# A helical minibinder meets an arginine-rich patch on a cotton protein

The starting design is a 68-residue minibinder that rests its first and third helices against a reverse transcriptase zinc-binding domain-containing protein from Gossypium. The target sequence used here may be a single domain of that protein.

Target: MGIESFRWLVGNGQSILFWEDAWCGDRPLRVEFPRLFRLALNKKGKVIDFSISKGFKEVNWTDLFSRPLLEREVQMVSSLKEAVSNMILFPEVEDKLLWKHDSK

Starting binder: SNALKKAYIKDVKDMLKEVKNAKGPKSKKAKKLEKFAKKAIKQINKTDDDAKMHQLFEEFDNRDEELQ

Here is the predicted structure of the unmutated complex.
Amino acid sequence: MGIESFRWLVGNGQSILFWEDAWCGDRPLRVEFPRLFRLALNKKGKVIDFSISKGFKEVNWTDLFSRPLLEREVQMVSSLKEAVSNMILFPEVEDKLLWKHDSK
Amino acid sequence: SNALKKAYIKDVKDMLKEVKNAKGPKSKKAKKLEKFAKKAIKQINKTDDDAKMHQLFEEFDNRDEELQ
């Protein structure tokens, strides 16, 4: 079951599921990085739960997984990091679920 | 460690389950992967060396990748 008609506009990150919701790119991160989602310790965490200092550049990604990573999985983490690294949280702004036809 | 051993074994089982769900449990790919999974689990259970567990899991992952 996909929600192709909706996307999240990130504010404080408190309402958006990191892995399950479409908040970064066109598809949920669990769809883009299914192997990493399988290994994830916090599958139900909110976007804010993964952030450090309102961003994702300081995150220790290897601590988020259930076992040491294989070389090819390290490469997948690098891609995940790039996908989220430019996102910034705004504590005083609520997250908004947007209908694609409205654009805003 | 015992926790790490459980994590590798769980991951082998999860990977096999994914293939069975995607291709069917009686598929050629699922049957071959199941043989590799049983071998990997047996070998991982026989060692207490975390580095060896990682190596054995990597060998299994390589077999899974080859069956793509």

The target presents a loop running from S66 to L70, flanked by helices bearing R35, R38, L39, R72 and E73. The binder's L4, Y8, H54, F57 and E58 lie against the loop, while D11, E18, D61 and E65 form salt bridges with the target's arginines.

The structures here are computed, so every effect on binding is a prediction rather than a measurement. Each round mutates the parent, meaning the best design so far, and is judged against it. Mutations always refer to the binder.

## Contacts with the arginines

Q: The binder's D14, on helix 1, rests against the target's R38. What does D14A do?

A: The model sees essentially no change, and the parent stays. Alanine only grazes R38, which suggests that the aspartate's contact contributes little.

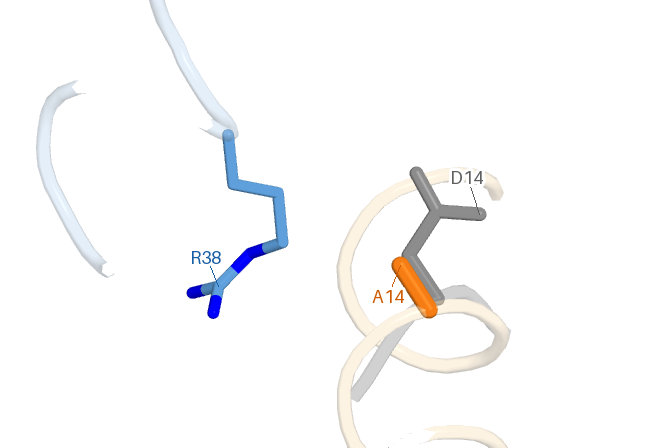
D14A beside the target's R38, with the old side chain in gray, the new one in orange and target residues in blue. Throughout, dashed lines are the polar contacts of just the one model drawn; the description keeps to bonds found in a majority of the models.

Q: On helix 3, F57 lies against the target's R67 and L70. How does F57V fare?

A: It underperforms in silico. Valine keeps L70 but no longer reaches R67. Elsewhere, the binder's D11 settles against R67 and E58 hydrogen-bonds to the backbone of the target's E71, but these apparently cannot replace a ring broad enough to span both loop residues.

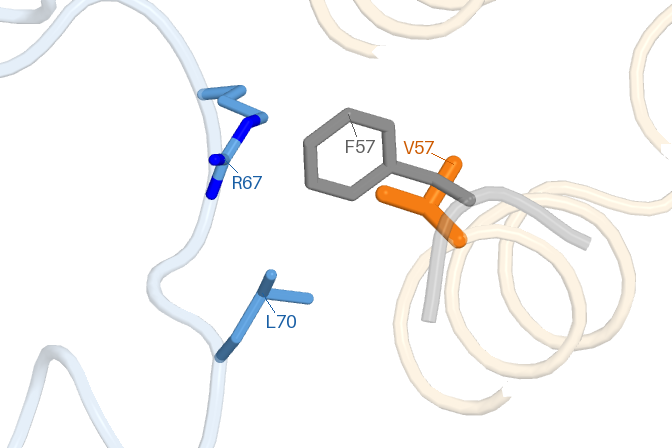
F57V with the target's R67 and L70.

Q: D61, also on helix 3, forms salt bridges with the target's R35 and R72 and touches L70. What happens with D61F?

A: The result is a predicted loss. Phenylalanine touches the same residues but cannot pair with their charges, and the binder's D11 picks up a salt bridge to R35. A spot between arginines probably needs negative charge more than extra surface.

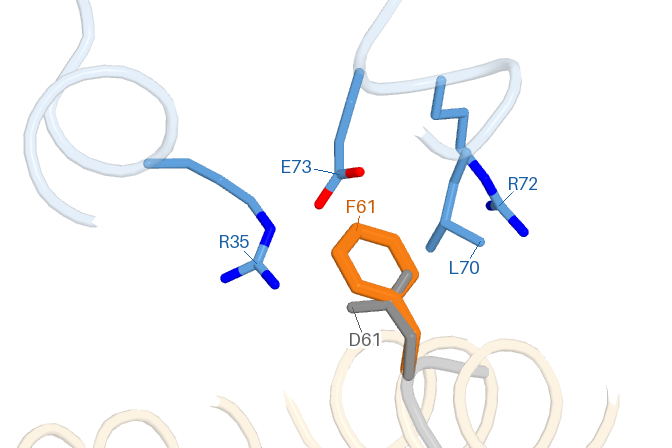
D61F among the target's R35, L70, R72 and E73.

Q: In helix 1, D11 forms salt bridges with the target's R38 and R67 but sits near the like-charged E73, while M15 just brushes R38. What comes of D11S/M15E?

A: The pair outperforms the parent in silico and is carried forward. S11 hydrogen-bonds to R67, and E15 makes a salt bridge with R35. Serine may relieve repulsion from E73 while keeping a polar link to the loop, though this round cannot divide the credit between the mutations.

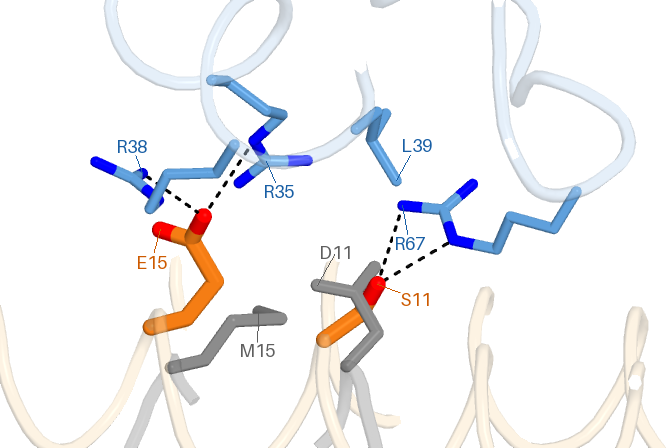
D11S/M15E with the target's R35, R38, L39 and R67.

## Along helix 1

Q: D14 still leans on the target's R38 in the new parent. What about D14Y?

A: This variant is less likely to bind, by the model. Tyrosine also lies against R38, so the contacts do not explain the drop. Since alanine was tolerated, the added bulk is a more plausible cause than the missing charge.

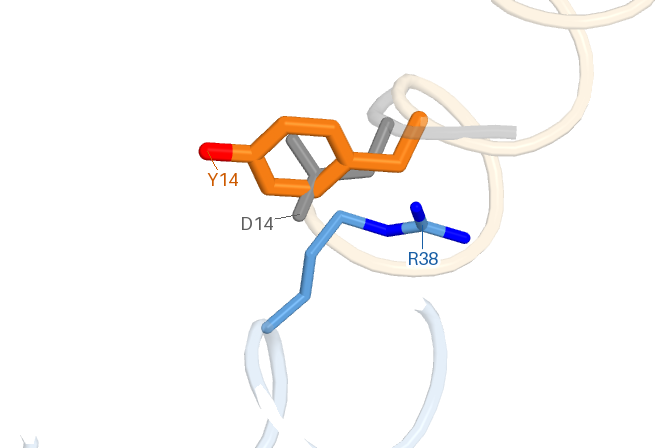
D14Y next to the target's R38.

Q: The binder's Y8 sits against the target's R67. What is the effect of Y8G?

A: A large predicted loss follows, and the model can no longer place the binder with confidence. Glycine removes the ring that covered the arginine and also tends to destabilize helices. Either effect could contribute.

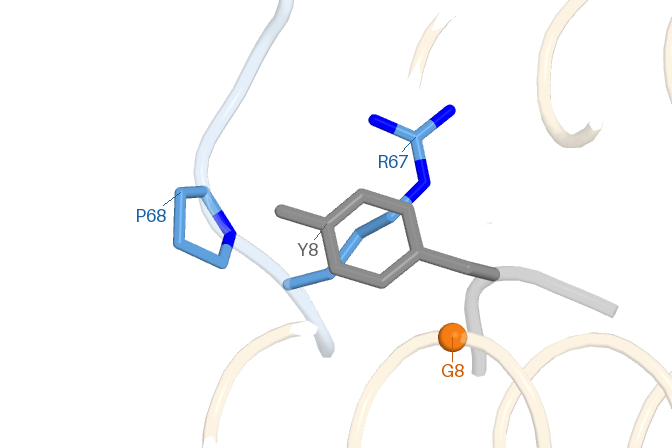
Y8G with the target's R67 and P68.

Q: E15 pairs with the target's R35. How does E15S compare?

A: It comes out about level in silico, and the parent keeps E15. Serine makes no lasting contact with the target, so the salt bridge appears dispensable. That hints that D11S mattered more in the earlier pair, although removing methionine may also have helped.

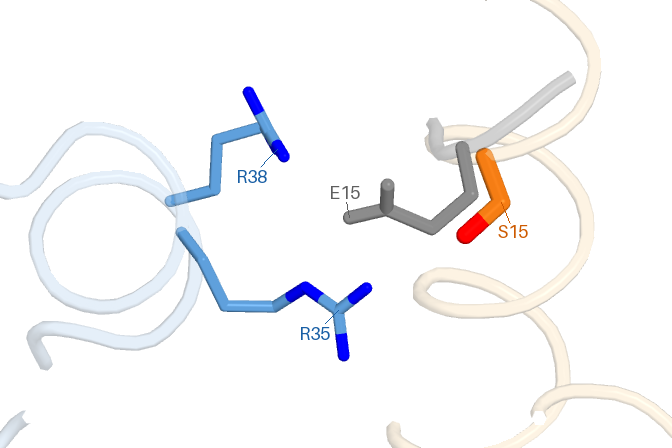
E15S near the target's R35 and R38.

## Around the target's loop

Q: L4, near the start of helix 1, touches the target's R67, and H54 on helix 3 lies against P68 and L70. What does L4F/H54F do?

A: The variant badly underperforms in silico. Yet both rings add contacts: F4 touches R67 and P68, and F54 touches P68, L69 and L70. The contacts therefore offer no explanation, and neither mutation can be blamed alone. Touching more of the loop need not mean fitting it better.

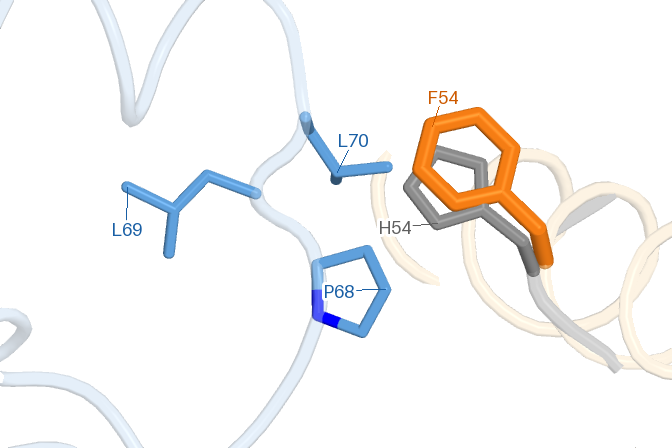
H54F against the target's P68, L69 and L70.

Q: What if H54, with its contacts to the target's P68 and L70, changes by itself, as H54V?

A: The model predicts a loss. Valine leaves P68 and only skims L70, and the binder's L4 loses its contact with R67. A short, branched side chain seems unable to match the way histidine's ring seats against the loop.

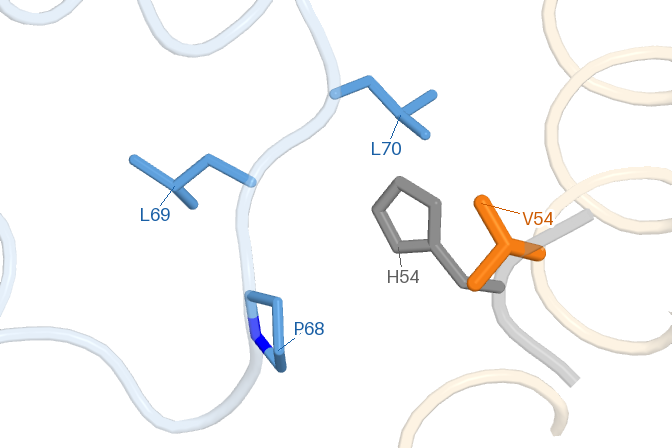
H54V with the target's P68, L69 and L70.

Q: D61 bridges the target's R35 and R72 while resting on L70. How does D61Y turn out?

A: By the model, it is far less likely to bind. Tyrosine touches R35 and L70, but the salt bridges and the R72 contact are gone, despite the binder's S11 now nestling against R67. As with phenylalanine, the likely problem is a bulky, neutral ring where a compact acid suited the arginines.

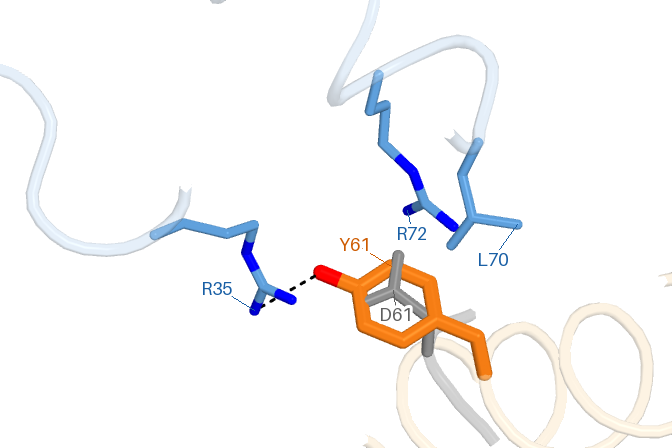
D61Y with the target's R35, L70 and R72.

Q: In helix 1, A7 touches the target's S66 and Y8 covers R67. What follows from A7Q/Y8M?

A: The predicted loss is large, with no dependable binding arrangement. Glutamine may crowd S66, or flexible methionine may be a poor substitute for a flat ring. The second idea agrees with Y8G, but the two mutations are not separated here.

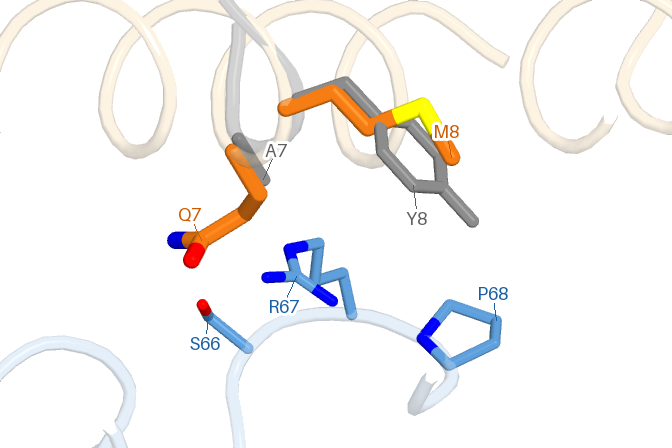
A7Q/Y8M laid onto the parent's pose, with the target's S66, R67 and P68.

Q: Y8 meets the target's R67, and H54 meets P68 and L70. How does Y8W/H54L do?

A: It underperforms the parent in silico. W8 keeps R67 and extends to P68, whereas L54 retains only L70. Losing the P68 contact at position 54 echoes H54V, but tryptophan could share the responsibility.

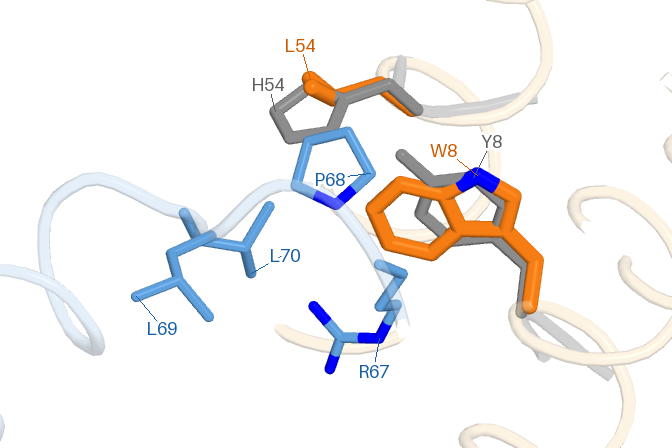
Y8W/H54L along the target's R67, P68, L69 and L70.

Q: The binder's L4 rests on the target's R67. What does L4E bring?

A: It brings a steep predicted loss, and the binder's placement becomes uncertain. An acid near an arginine can look attractive, but leucine probably serves as a nonpolar contact for the arginine's hydrocarbon stem, a role glutamate fills poorly.

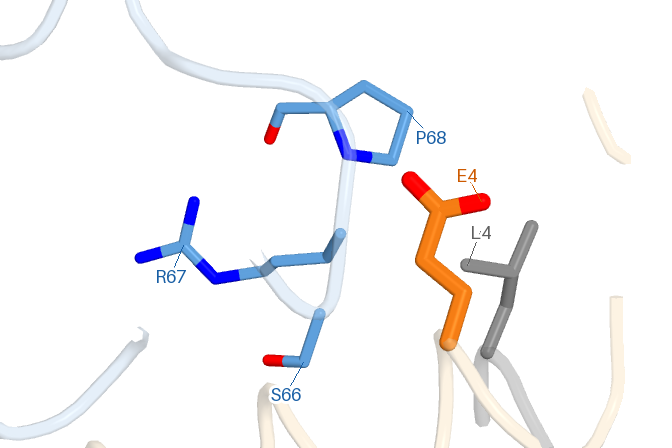
L4E laid onto the parent's pose, with the target's S66, R67 and P68.

## Across both binding helices

Q: Farther along helix 1, E18 lies against the target's R38 and forms a salt bridge with it. What happens with E18S?

A: Predicted binding is about the same, and E18 stays in the parent. Serine has no persistent target contact. Together with D14A and E15S, this suggests that no single acid on this stretch is essential, perhaps because exposed charges are already well satisfied by water.

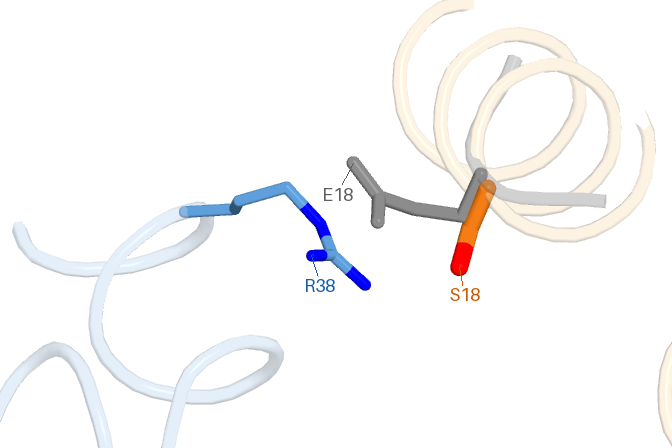
E18S near the target's R38.

Q: F57 spans the target's R67 and L70, and its neighbor E58 also touches L70. What is the verdict on F57Y/E58V?

A: The pair is less likely to bind, by the model. Y57 keeps the ring's contacts and adds hydrogen bonds to R35 and R67, while V58 hardly reaches L70. Thinner coverage of L70 or the cost of burying a hydroxyl might outweigh the new bonds, but neither mutation is tested alone.

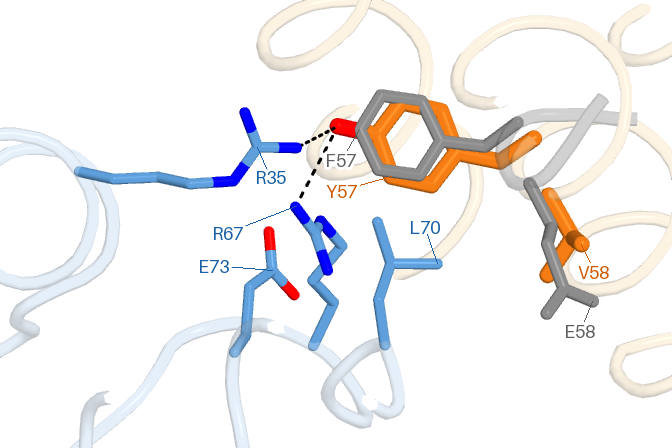
F57Y/E58V with the target's R35, R67, L70 and E73.

Q: S11 hydrogen-bonds to the target's R67. What does S11G change?

A: The variant falls far behind the parent in silico. Glycine holds no stable contact with the target and may loosen helix 1 as well. Taken with the earlier replacement of aspartate, this suggests that position 11 suits a small, neutral side chain able to hydrogen-bond.

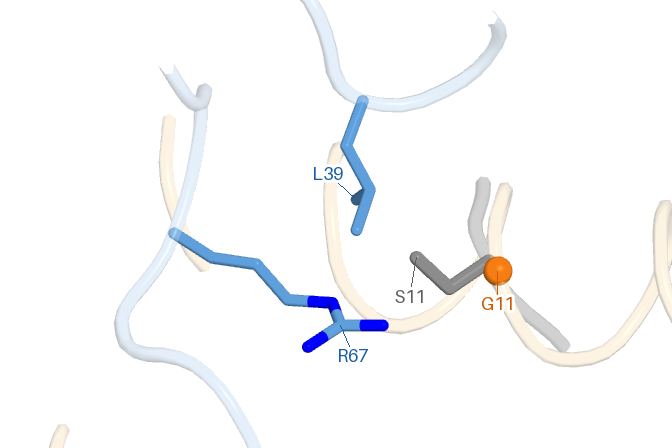
S11G with the target's L39 and R67.

Q: D64, on helix 3, has no consistent contact with the target. What does D64L do?

A: It gives a predicted gain and becomes the new parent. Leucine only lightly touches the target's R35 and R72, so direct contacts explain little. It may instead steady the helix, since leucine favors helices more than aspartate does, or ease repulsion near the binder's D61 and E65.

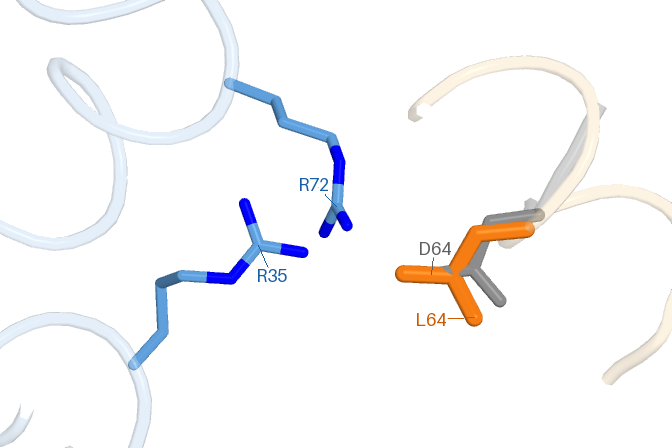
D64L beside the target's R35 and R72.

## The interface as a whole

The best design overall carries D11S/M15E/D64L. It outperforms the starting design in silico by a wide margin, and its interface is predicted with confidence.

Final binder: SNALKKAYIKSVKDELKEVKNAKGPKSKKAKKLEKFAKKAIKQINKTDDDAKMHQLFEEFDNRLEELQ

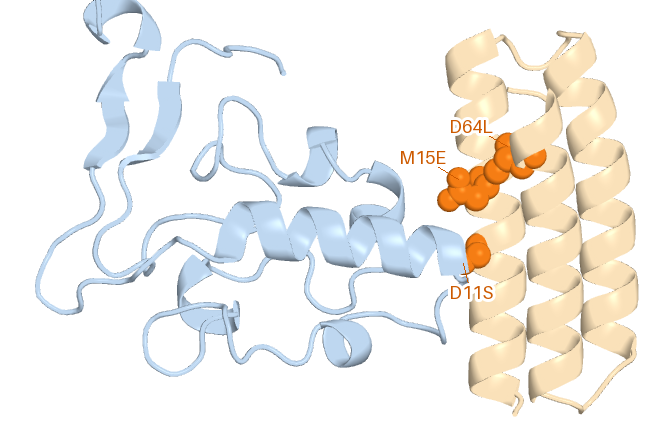
The final complex, with the target in pale blue, the binder in pale orange and the side chains that differ from the start as orange spheres.

The predictions favor a close fit around the target's R67, P68 and L70. On the binder, that means nonpolar L4 and aromatic Y8 against R67, with S11 supplying a small, neutral hydrogen-bonding partner. On helix 3, they favor F57 spanning R67 and L70, and histidine at position 54 against P68 and L70.

Charge appears to matter most at the binder's D61, between the target's R35 and R72, with leucine preferred over aspartate at nearby position 64. E58 and E65 keep their contacts with L70 and R72, though neither is tested alone. The acids at binder positions 14, 15 and 18 can each give way to a small residue with little predicted effect.

The model argues against glycine at binder positions 8 and 11, glutamate at 4, valine at 54 or 57, tyrosine at 14 and aromatic rings at 61. It favors side chains whose shape and charge suit their spot, even over ones that touch more of the target.